# A nanobody against a Bathyarchaeota N-acetyltransferase

The target is an N-acetyltransferase from a Candidatus Bathyarchaeota archaeon, and the binder is a 120-residue nanobody (VHH).

Target sequence: MCRMITPLAGEVVIKYAEPENLPSIIEINRSELPENYPPSFFMDLLERFPNYFLVAVLAQTGEVVGYVMCRIEVGFPSEGGFSVVRKGHIVSLAVKKQFHGRGVGAILMKSVLDEMIRNSIDESFLEVRISNENAIRLYRKLGYEVVREIPHYYLDGTSGLLMVKKLR

Starting nanobody: QVQLQESGGGLVQAGGSLRLSCAASGSDFIMEVMGWYRQAPGKQRELVAHSSSYGETKYADSVKGRFTISRDNAKNTVYLQMNSLKPEDTAVYYCNAYDLDEDNLAVEYWGQGTQVTVSS

Structure prediction before any mutation:
């Protein structure tokens, strides 16, 4: 069952990912991001966290042009303290290059953040390469703030930024 | 039904060491957070240490540098290595764990506790 979450004007709609989407999602991941996951990891997230795995598709053709996938975690508030909170971890976000600059990434993120808010998730967090200025700018516009640098976080030695958005 | 089983408590002289273990049984999934609280007589239960399945740890200020939490996710087990023990560490130590239910809500579990007594 396809559920349309947030239609874009004209061309792109947001839906929950389904198993039939996985080949396209994996192709986008491998073509657009250096962090590549085995197919079983995508399937695990789809099975465990289906409401937090979204695709952007062209309304007329059904072509998948972007995705966001997340997991829900239990941990501690990123700003400190000992309370236990539920966190929405943005594991991966990618949009086909020919669709960059059209707001697809933003609406994928807004849609999954809306899902987290509906389910009373306390905060969302992500890691991003310090060199990825476009992604950092997007996340700041969405209300994420840098909490700390993670030295040498990525396999190539690049540092990451931990960014957090409080949802409650 | 998830159950937490503590072991490793006992009597030790000040300056000594103990290692606590807590195994979670009754779940096919790794606990999201496992850790330790303690309660001395007449005091409120306080956090000692927590460890997430994703590698994040938290320690109470009173135990930093002396206690080390670690996990074996394959065994769903958390350990607390307690070094340089002091009489004020005397308490019942409780294993605590959190998991997610099928609606991704946090579920909390507690063990029955193990006594740690540190003599002068």
């Amino acid at each position: 069952m396809c559920r349309m979450i947030t239609p874009l004007a004209g061309e792109v709609v947001i839906k929950y990912a389904e198993p039939e989407n996985l080949p396209s999602i994996i192709e986008i991941n491998r073509s657009e991001l250096p962090e590549n996951y085995p197919p079983s990891f995508f399937m695990d997230l789809l099975e465990r966290f289906p409401n937090y795995f979204l695709v952007a598709v062209l309304a007329q053709t059904g072509e998948v042009v972007g995705y966001v996938m997340c997991r829900i975690e239990v941990g501690f508030p990123s700003e400190g303290g000992f309370s236990v909170v539920r966190k929405g971890h943005i594991v991966s976000l990618a949009v086909k290059k020919q669709f960059h600059g059209r707001g697809v990434g933003a609406i994928l993120m807004k849609s999954v953040l809306d899902e987290m808010i509906r389910n009373s998730i306390d905060e969302s967090f992500l890691e991003v390469r310090i060199s990825n200025e476009n992604a950092i700018r997007l996340y700041r516009k969405l209300g994420y703030e840098v909490v700390r640098e993670i030295p040498h976080y990525y396999l190539d030695g690049t540092s990451g930024l931990l960014m957090v958005k409080k949802l409650r | 039904q998830v159950q937490l089983q503590e072991s490793g408590g006992g009597l030790v002289q000040a300056g000594g060491s103990l290692r606590l273990s807590c195994a979670a049984s009754g779940s096919d999934f790794i606990m999201e957070v496992m850790g330790w609280y303690r309660q001395a007589p007449g005091k409120q239960r306080e956090l000692v240490a927590h460890s997430s399945s994703y590698g994040e740890t938290k320690y109470a200020d009173s135990v930093k540098g002396r206690f080390t939490i670690s996990r074996d996710n394959a065994k769903n087990t958390v350990y607390l290595q307690m070094n340089s023990l002091k009489p004020e560490d005397t308490a019942v130590y409780y294993c605590n764990a959190y998991d997610l239910d099928e609606d991704n809500l946090a579920v909390e579990y507690w063990g029955q506790g193990t006594q740690v007594t540190v003599s002068s």

The site centers on the target's strand residues Arg71 to Gly75, Val85 and Arg86, with loop residues Phe49, Phe76, Phe82 and Val84 alongside. Numbering is sequential along each chain and follows no antibody scheme.

All structures and outcomes here are computed predictions, and none has been measured. Each mutant is built from and compared with the current lead, at first the starting nanobody. Substitutions are always in the binder.

## CDR3 and CDR1 along the target's strands

Leu100→Phe changes a CDR3 residue that rests against the target's Ile72 and Val74. When it is modeled, the complex is strongly destabilized. No reliable pose emerges, so the new contacts are unknown, but a rigid ring may not fit where the branched leucine does.

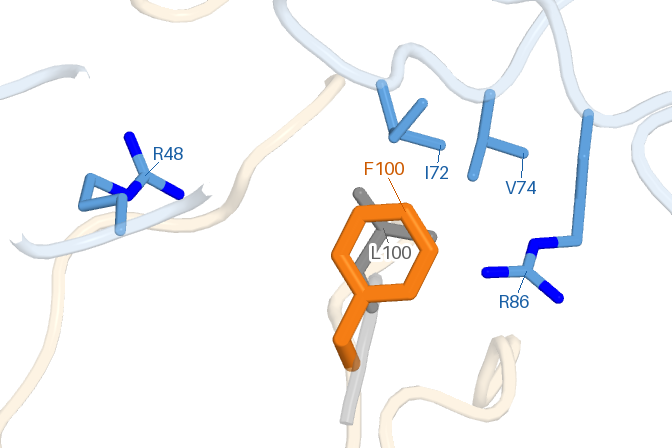
Leu100→Phe near target Ile72, Val74 and Arg86, with the old side chain gray, the new one orange and the target's residues blue. Dashes in these pictures mark polar contacts in a single prediction; the text counts only contacts that most of the models share.

Tyr98→Leu replaces the CDR3 ring lying against target Val84. Computationally, this mutant binds far less favorably than the current lead, and it cannot be placed with confidence. Hydrophobicity alone seems insufficient here, and the ring's reach or flat shape may matter.

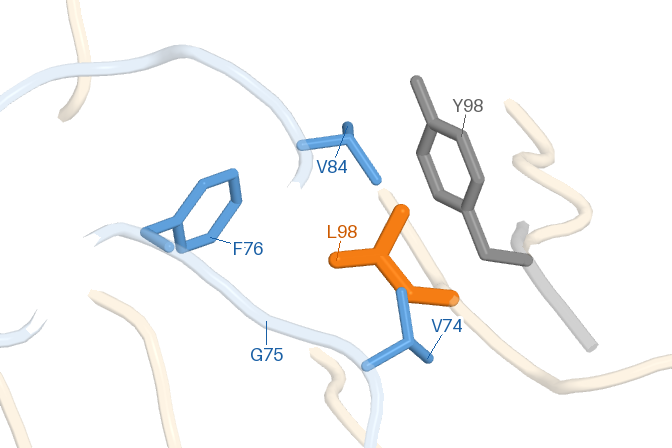
Tyr98→Leu near target Val74, Phe76 and Val84.

Glu32→Arg reverses the charge of a CDR1 residue that touches target Val74 and hydrogen-bonds to its backbone. All told, the mutant is predicted to bind much more weakly. Its pose is uncertain, though repulsion from the target's nearby Arg71 and Arg48 is a plausible cause.

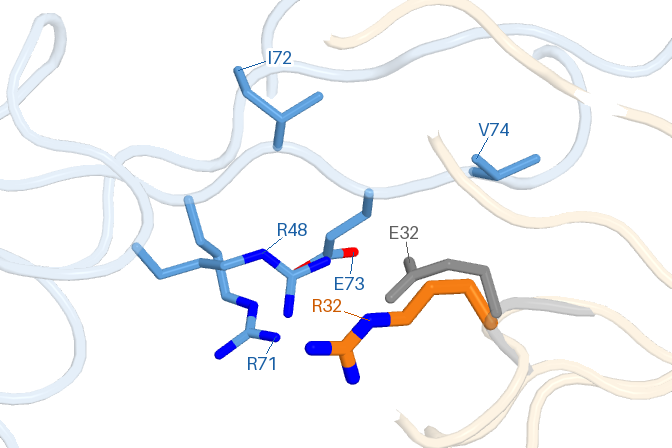
Glu32→Arg, laid onto the earlier design's pose, near target Arg48, Arg71 and Val74.

Asn104→Gly removes a CDR3 side chain that meets target Phe49 and Ile72, at a position with a backbone hydrogen bond to Arg86. This mutant is predicted to show far weaker binding than the current lead. The model finds no convincing arrangement, perhaps because glycine both gives up the packing and loosens the loop.

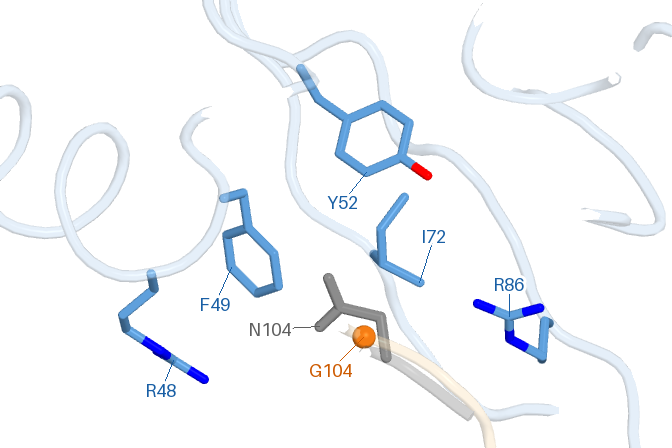
Asn104→Gly near target Phe49, Ile72 and Arg86.

## The target's Phe76 to Val84 loop

Val33→His and Lys58→Asp come together. Val33 in CDR1 sits against target Val74 and Phe76, while Lys58 in CDR2 lies along Phe76 and Phe82. The binder bearing both is expected to stick much worse than the current lead, and it has no dependable pose. Either substitution could be responsible, since both put more polar groups against a greasy surface.

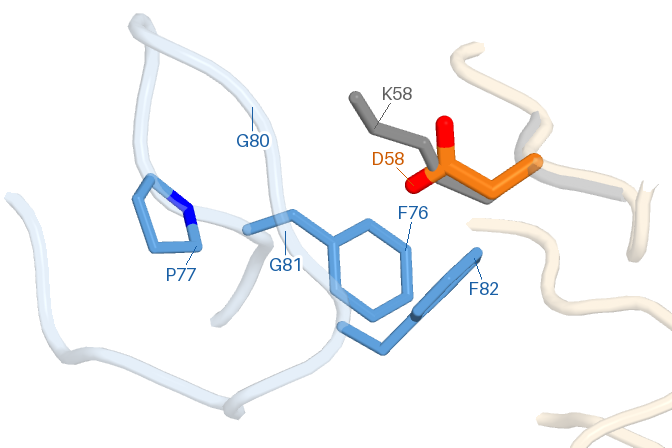
Lys58→Asp, laid onto the earlier design's pose, near target Phe76 and Phe82.

Val33→Thr alters the same Val74 and Phe76 contact, paired with Tyr59→Arg at a CDR2 position that only grazes target Phe82. The substitutions sharply reduce predicted affinity, again leaving the pose unresolved. Threonine's hydroxyl may suit the hydrophobic patch poorly, but the arginine's effect cannot be separated out.

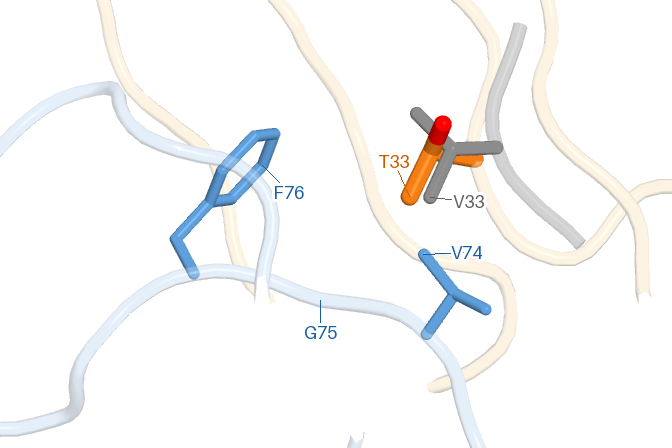
Val33→Thr near target Val74, Gly75 and Phe76.

Ser52→Asp changes a CDR2 residue with no steady target contact, and Ala106→Met a CDR3 residue that just brushes Val74 and Arg86. When the pair is modeled, the complex is greatly stabilized, and this mutant becomes the current lead. Asp52 meets target Phe76, Met106 spreads across Val84, Val85 and Arg86, and the binder's Leu100 gains Glu73. Methionine probably fills space that alanine leaves open, although neither substitution can be credited alone.

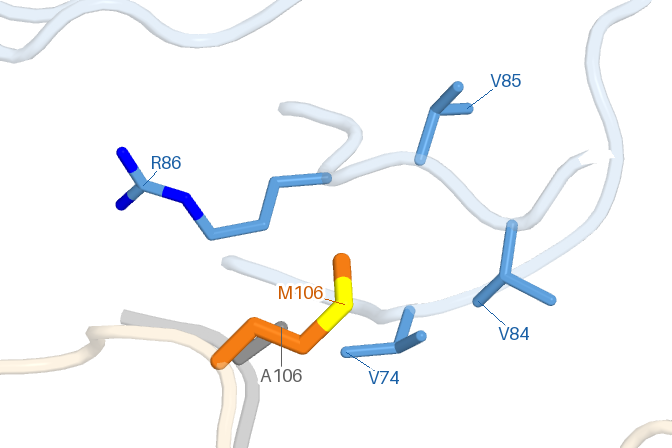
Ala106→Met near target Val74, Val84, Val85 and Arg86.

## The interface rim

Glu108→Gln neutralizes a CDR3 residue that makes no lasting contact with the target. Computationally, the mutant binds comparably to the current lead and is not kept. Gln108 also stays clear of the target, which likely explains the indifference, although the binder's Leu100 loses touch with Glu73.

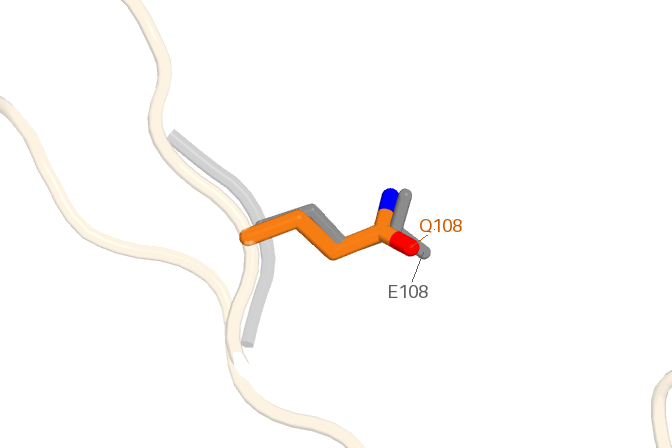
Glu108→Gln, with no target residue close enough to be drawn.

Tyr54→Arg replaces a CDR2 ring that, in the current lead, leans on target Glu73 and hydrogen-bonds to it. All told, the mutant is predicted to bind about the same, so tyrosine stays. Arg54 forms a salt bridge with Glu73, hydrogen-bonds to His89 and touches Phe125, but it also approaches the target's Arg71. That repulsion may cancel the gains.

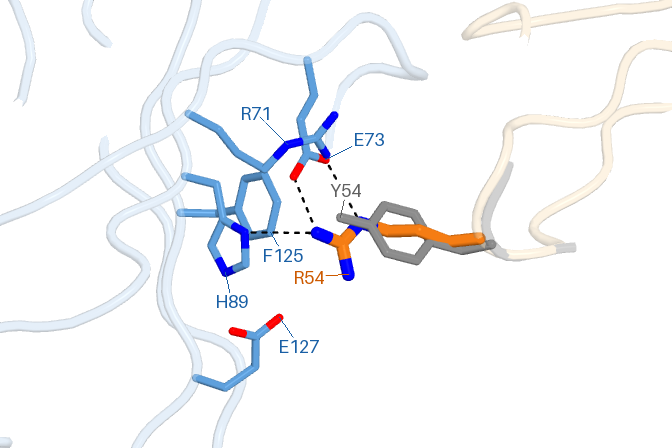
Tyr54→Arg near target Arg71, Glu73, His89 and Phe125.

## Around the target's Val74

Phe29→Asn and Val33→Gln both alter CDR1, where Phe29 rests on target Arg48 and Val33 on Val74 and Phe76. This mutant is expected to show weaker binding than the current lead. Asn29 has no stable contact, while Gln33 touches Val74 and Gly75 and hydrogen-bonds to the Val74 backbone, but leaves Phe76.

Elsewhere, the binder's Tyr37 gains a bond to the Phe82 backbone, Leu47 reaches Phe76 and Tyr98 reaches Val74. However, Glu32 and Tyr54 lose their hydrogen bonds and Asp52 leaves Phe76. The rearrangement apparently costs more than it returns.

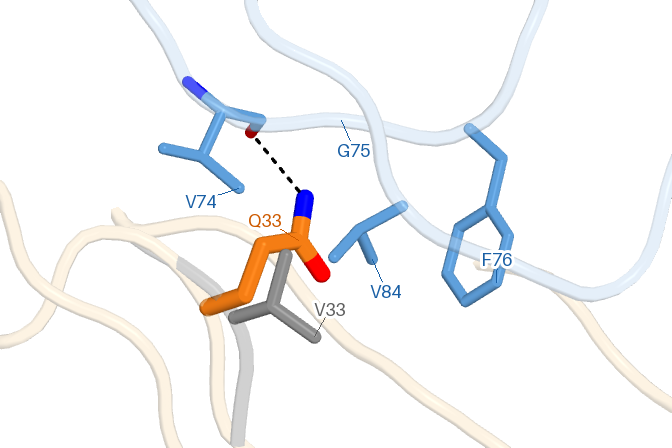
Val33→Gln near target Val74, Gly75 and Phe76.

Ser51→Leu changes a CDR2 residue that skims target Phe76, and Tyr98→Asp replaces the ring on Val84. The binder bearing both is expected to stick far worse than the current lead. Leu51 remains marginal and Asp98 still meets Val84, but the binder's Glu32 loses its bond to the Val74 backbone. A carboxylate is probably a poor partner for valine, in line with the Tyr98→Leu result, though Leu51 may contribute.

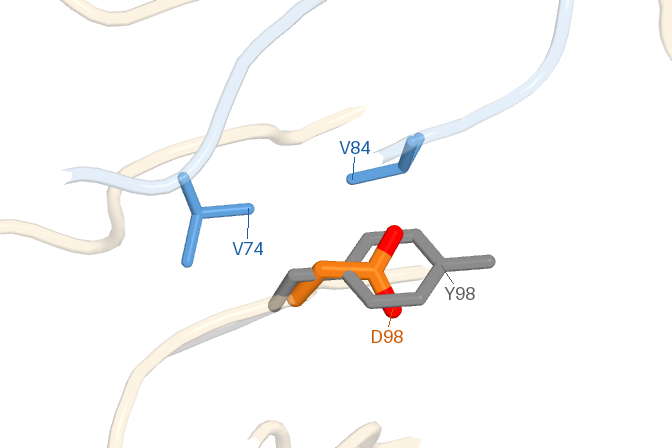
Tyr98→Asp near target Val74 and Val84.

Glu32→Met removes a side chain that, in the current lead, forms a salt bridge with target Arg71 besides its hydrogen bond and packing at Val74. The substitution enhances predicted affinity and is carried forward as the current lead. Met32 itself only grazes Val74. The binder's Met31 now reaches Glu73 and Tyr54 reaches Phe125, while Phe29 leaves Arg48. A neutral, flexible residue may let its neighbors settle without the cost of burying a charge.

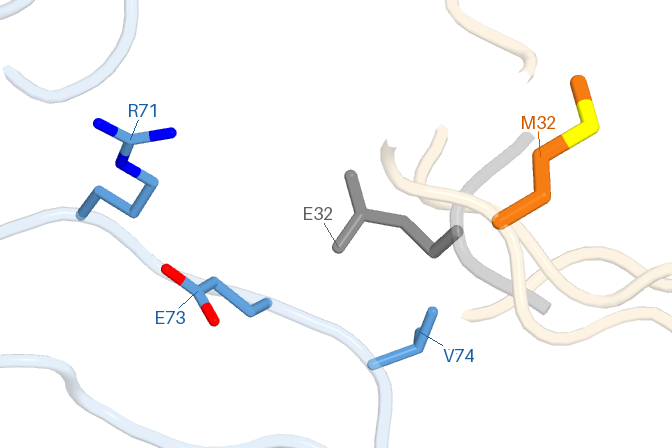
Glu32→Met near target Arg71, Glu73 and Val74.

## CDR2 beside the target's Phe76, with CDR1 and CDR3 neighbors

Asp52→Leu changes a contact with target Phe76, together with Leu105→Tyr at a CDR3 position that scarcely reaches Arg86. When these are modeled, the complex is strongly destabilized. Both new residues keep their predecessors' contacts, and the binder's His50 gains a bond to the Phe82 backbone while Met106 gains Arg86. But Met31 leaves Glu73, Val33 leaves Phe76 and Tyr54 loses its hydrogen bond, suggesting that the damage is indirect.

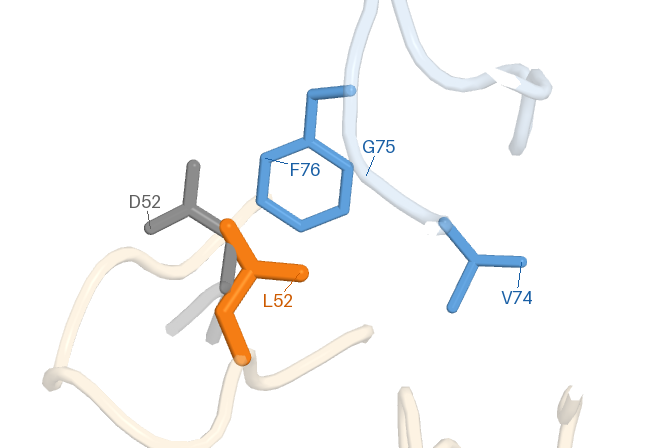
Asp52→Leu near target Val74, Gly75 and Phe76.

Met32→Pro alters the light contact with target Val74, while Asp52→Ser restores the original residue beside Phe76. Computationally, this mutant binds less favorably than the current lead. Pro32 sits more fully on Val74 and Ser52 still touches Phe76, yet the binder's Met31 loses Glu73, and Tyr54 loses both its Glu73 hydrogen bond and Phe125. Either substitution could be shifting the loops.

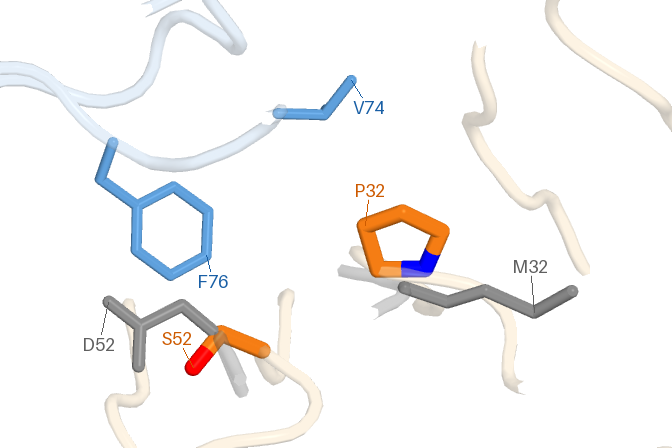
Asp52→Ser and Met32→Pro near target Val74 and Phe76.

Ser51→Lys and Glu56→Ser change CDR2 residues that respectively skim and rest on target Phe76. All told, the mutant is predicted to bind much as the current lead does, and it is not adopted. Both contacts persist, suggesting that neither depends much on charge.

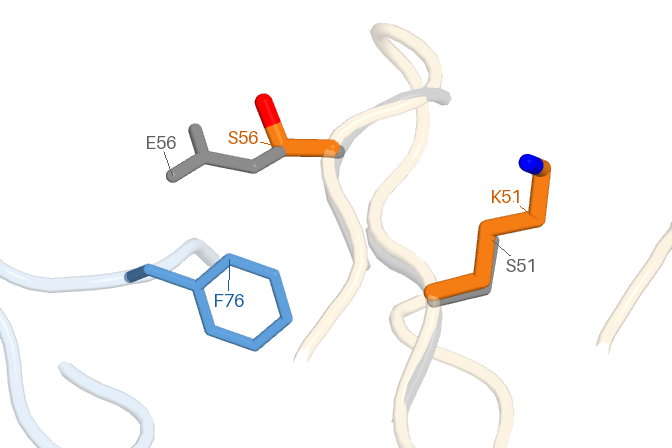
Glu56→Ser and Ser51→Lys near target Phe76.

Asp52→Leu, now on its own, again replaces the aspartate against target Phe76. The mutant is predicted to show far weaker binding than the current lead, so this substitution is damaging even without Tyr105. Leu52 still touches Phe76, but the same Met31 and Tyr54 contacts disappear as in the Pro32/Ser52 mutant. Aspartate may hold CDR2 in a shape that presents Tyr54 to Glu73, a role that leucine and perhaps serine cannot fill.

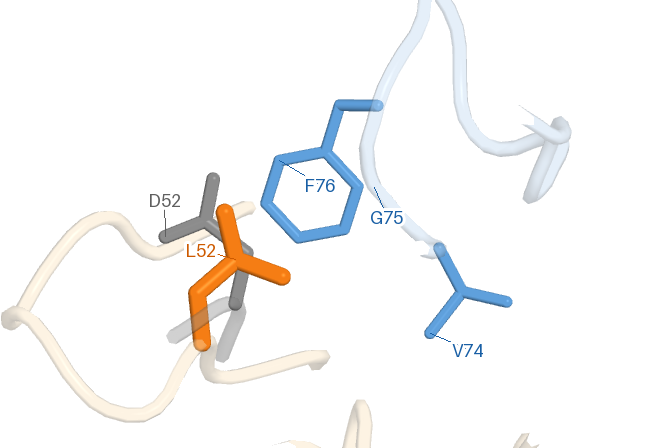
Asp52→Leu alone, near target Val74, Gly75 and Phe76.

Ser51→Val and Asp99→Tyr change residues in faint contact with target Phe76 and Val74, respectively. The binder bearing both is expected to stick about as well as the current lead, which stays in place. Val51 remains peripheral, and Tyr99 in CDR3 hydrogen-bonds to target Arg48 while the binder's Leu100 loses Glu73. The gain and loss may offset each other.

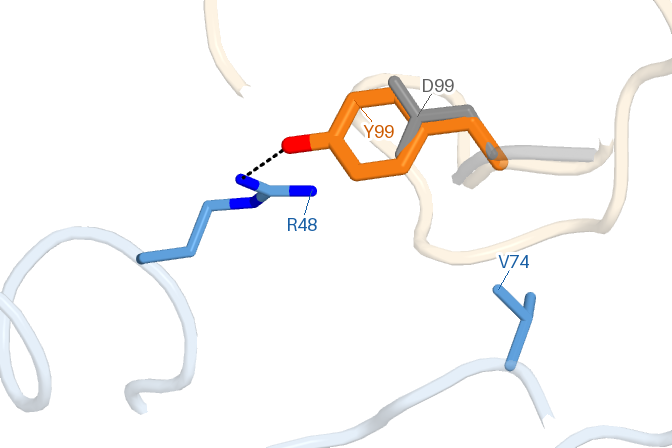
Asp99→Tyr near target Arg48 and Val74.

## What the target wants

The best design overall carries Glu32→Met, Ser52→Asp and Ala106→Met. It is predicted to bind far better than the starting nanobody, through a confidently modeled interface.

Final nanobody: QVQLQESGGGLVQAGGSLRLSCAASGSDFIMMVMGWYRQAPGKQRELVAHSDSYGETKYADSVKGRFTISRDNAKNTVYLQMNSLKPEDTAVYYCNAYDLDEDNLMVEYWGQGTQVTVSS

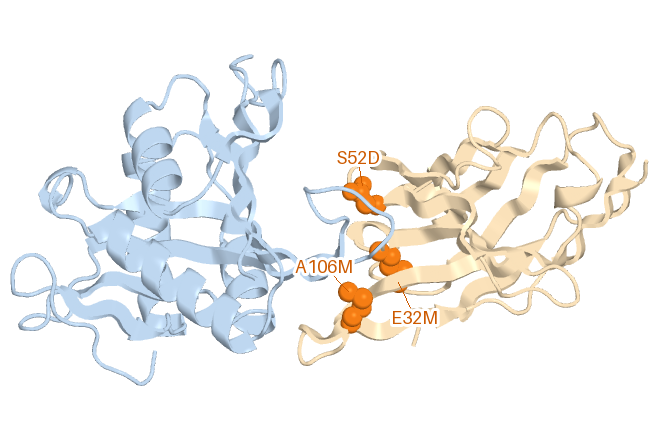
The whole final complex, with the target pale blue, the binder pale orange and side chains that differ from the start as orange spheres.

The predictions favor closely fitted nonpolar cover over the target's Ile72, Val74, Phe76 and Val84. On the binder, that means leucine at 100 and the tyrosine ring at 98, supported by Asn104, which reaches Phe49 and makes a backbone hydrogen bond with Arg86. It probably also means valine at 33, methionine at 106 and lysine at 58, although these change only in pairs. Leu47 and His50 add cover on Phe82 and Phe76 but are untested.

Near the target's Arg71 and Glu73, the predictions favor neutral, flexible methionine at binder position 32, aspartate at 52, and a hydrogen-bonding partner for Glu73 at 54, either tyrosine or arginine. Position 108 accepts glutamine, and 51, 56 and 99 tolerate some paired substitutions without gain.

The substitutions to avoid are arginine at 32, leucine at 52 or 98, phenylalanine at 100, glycine at 104 and, less certainly, polar residues at 33 or aspartate at 98. An extra salt bridge or hydrogen bond does not by itself raise predicted affinity, so each substitution is best judged by what happens to the neighboring contacts as well.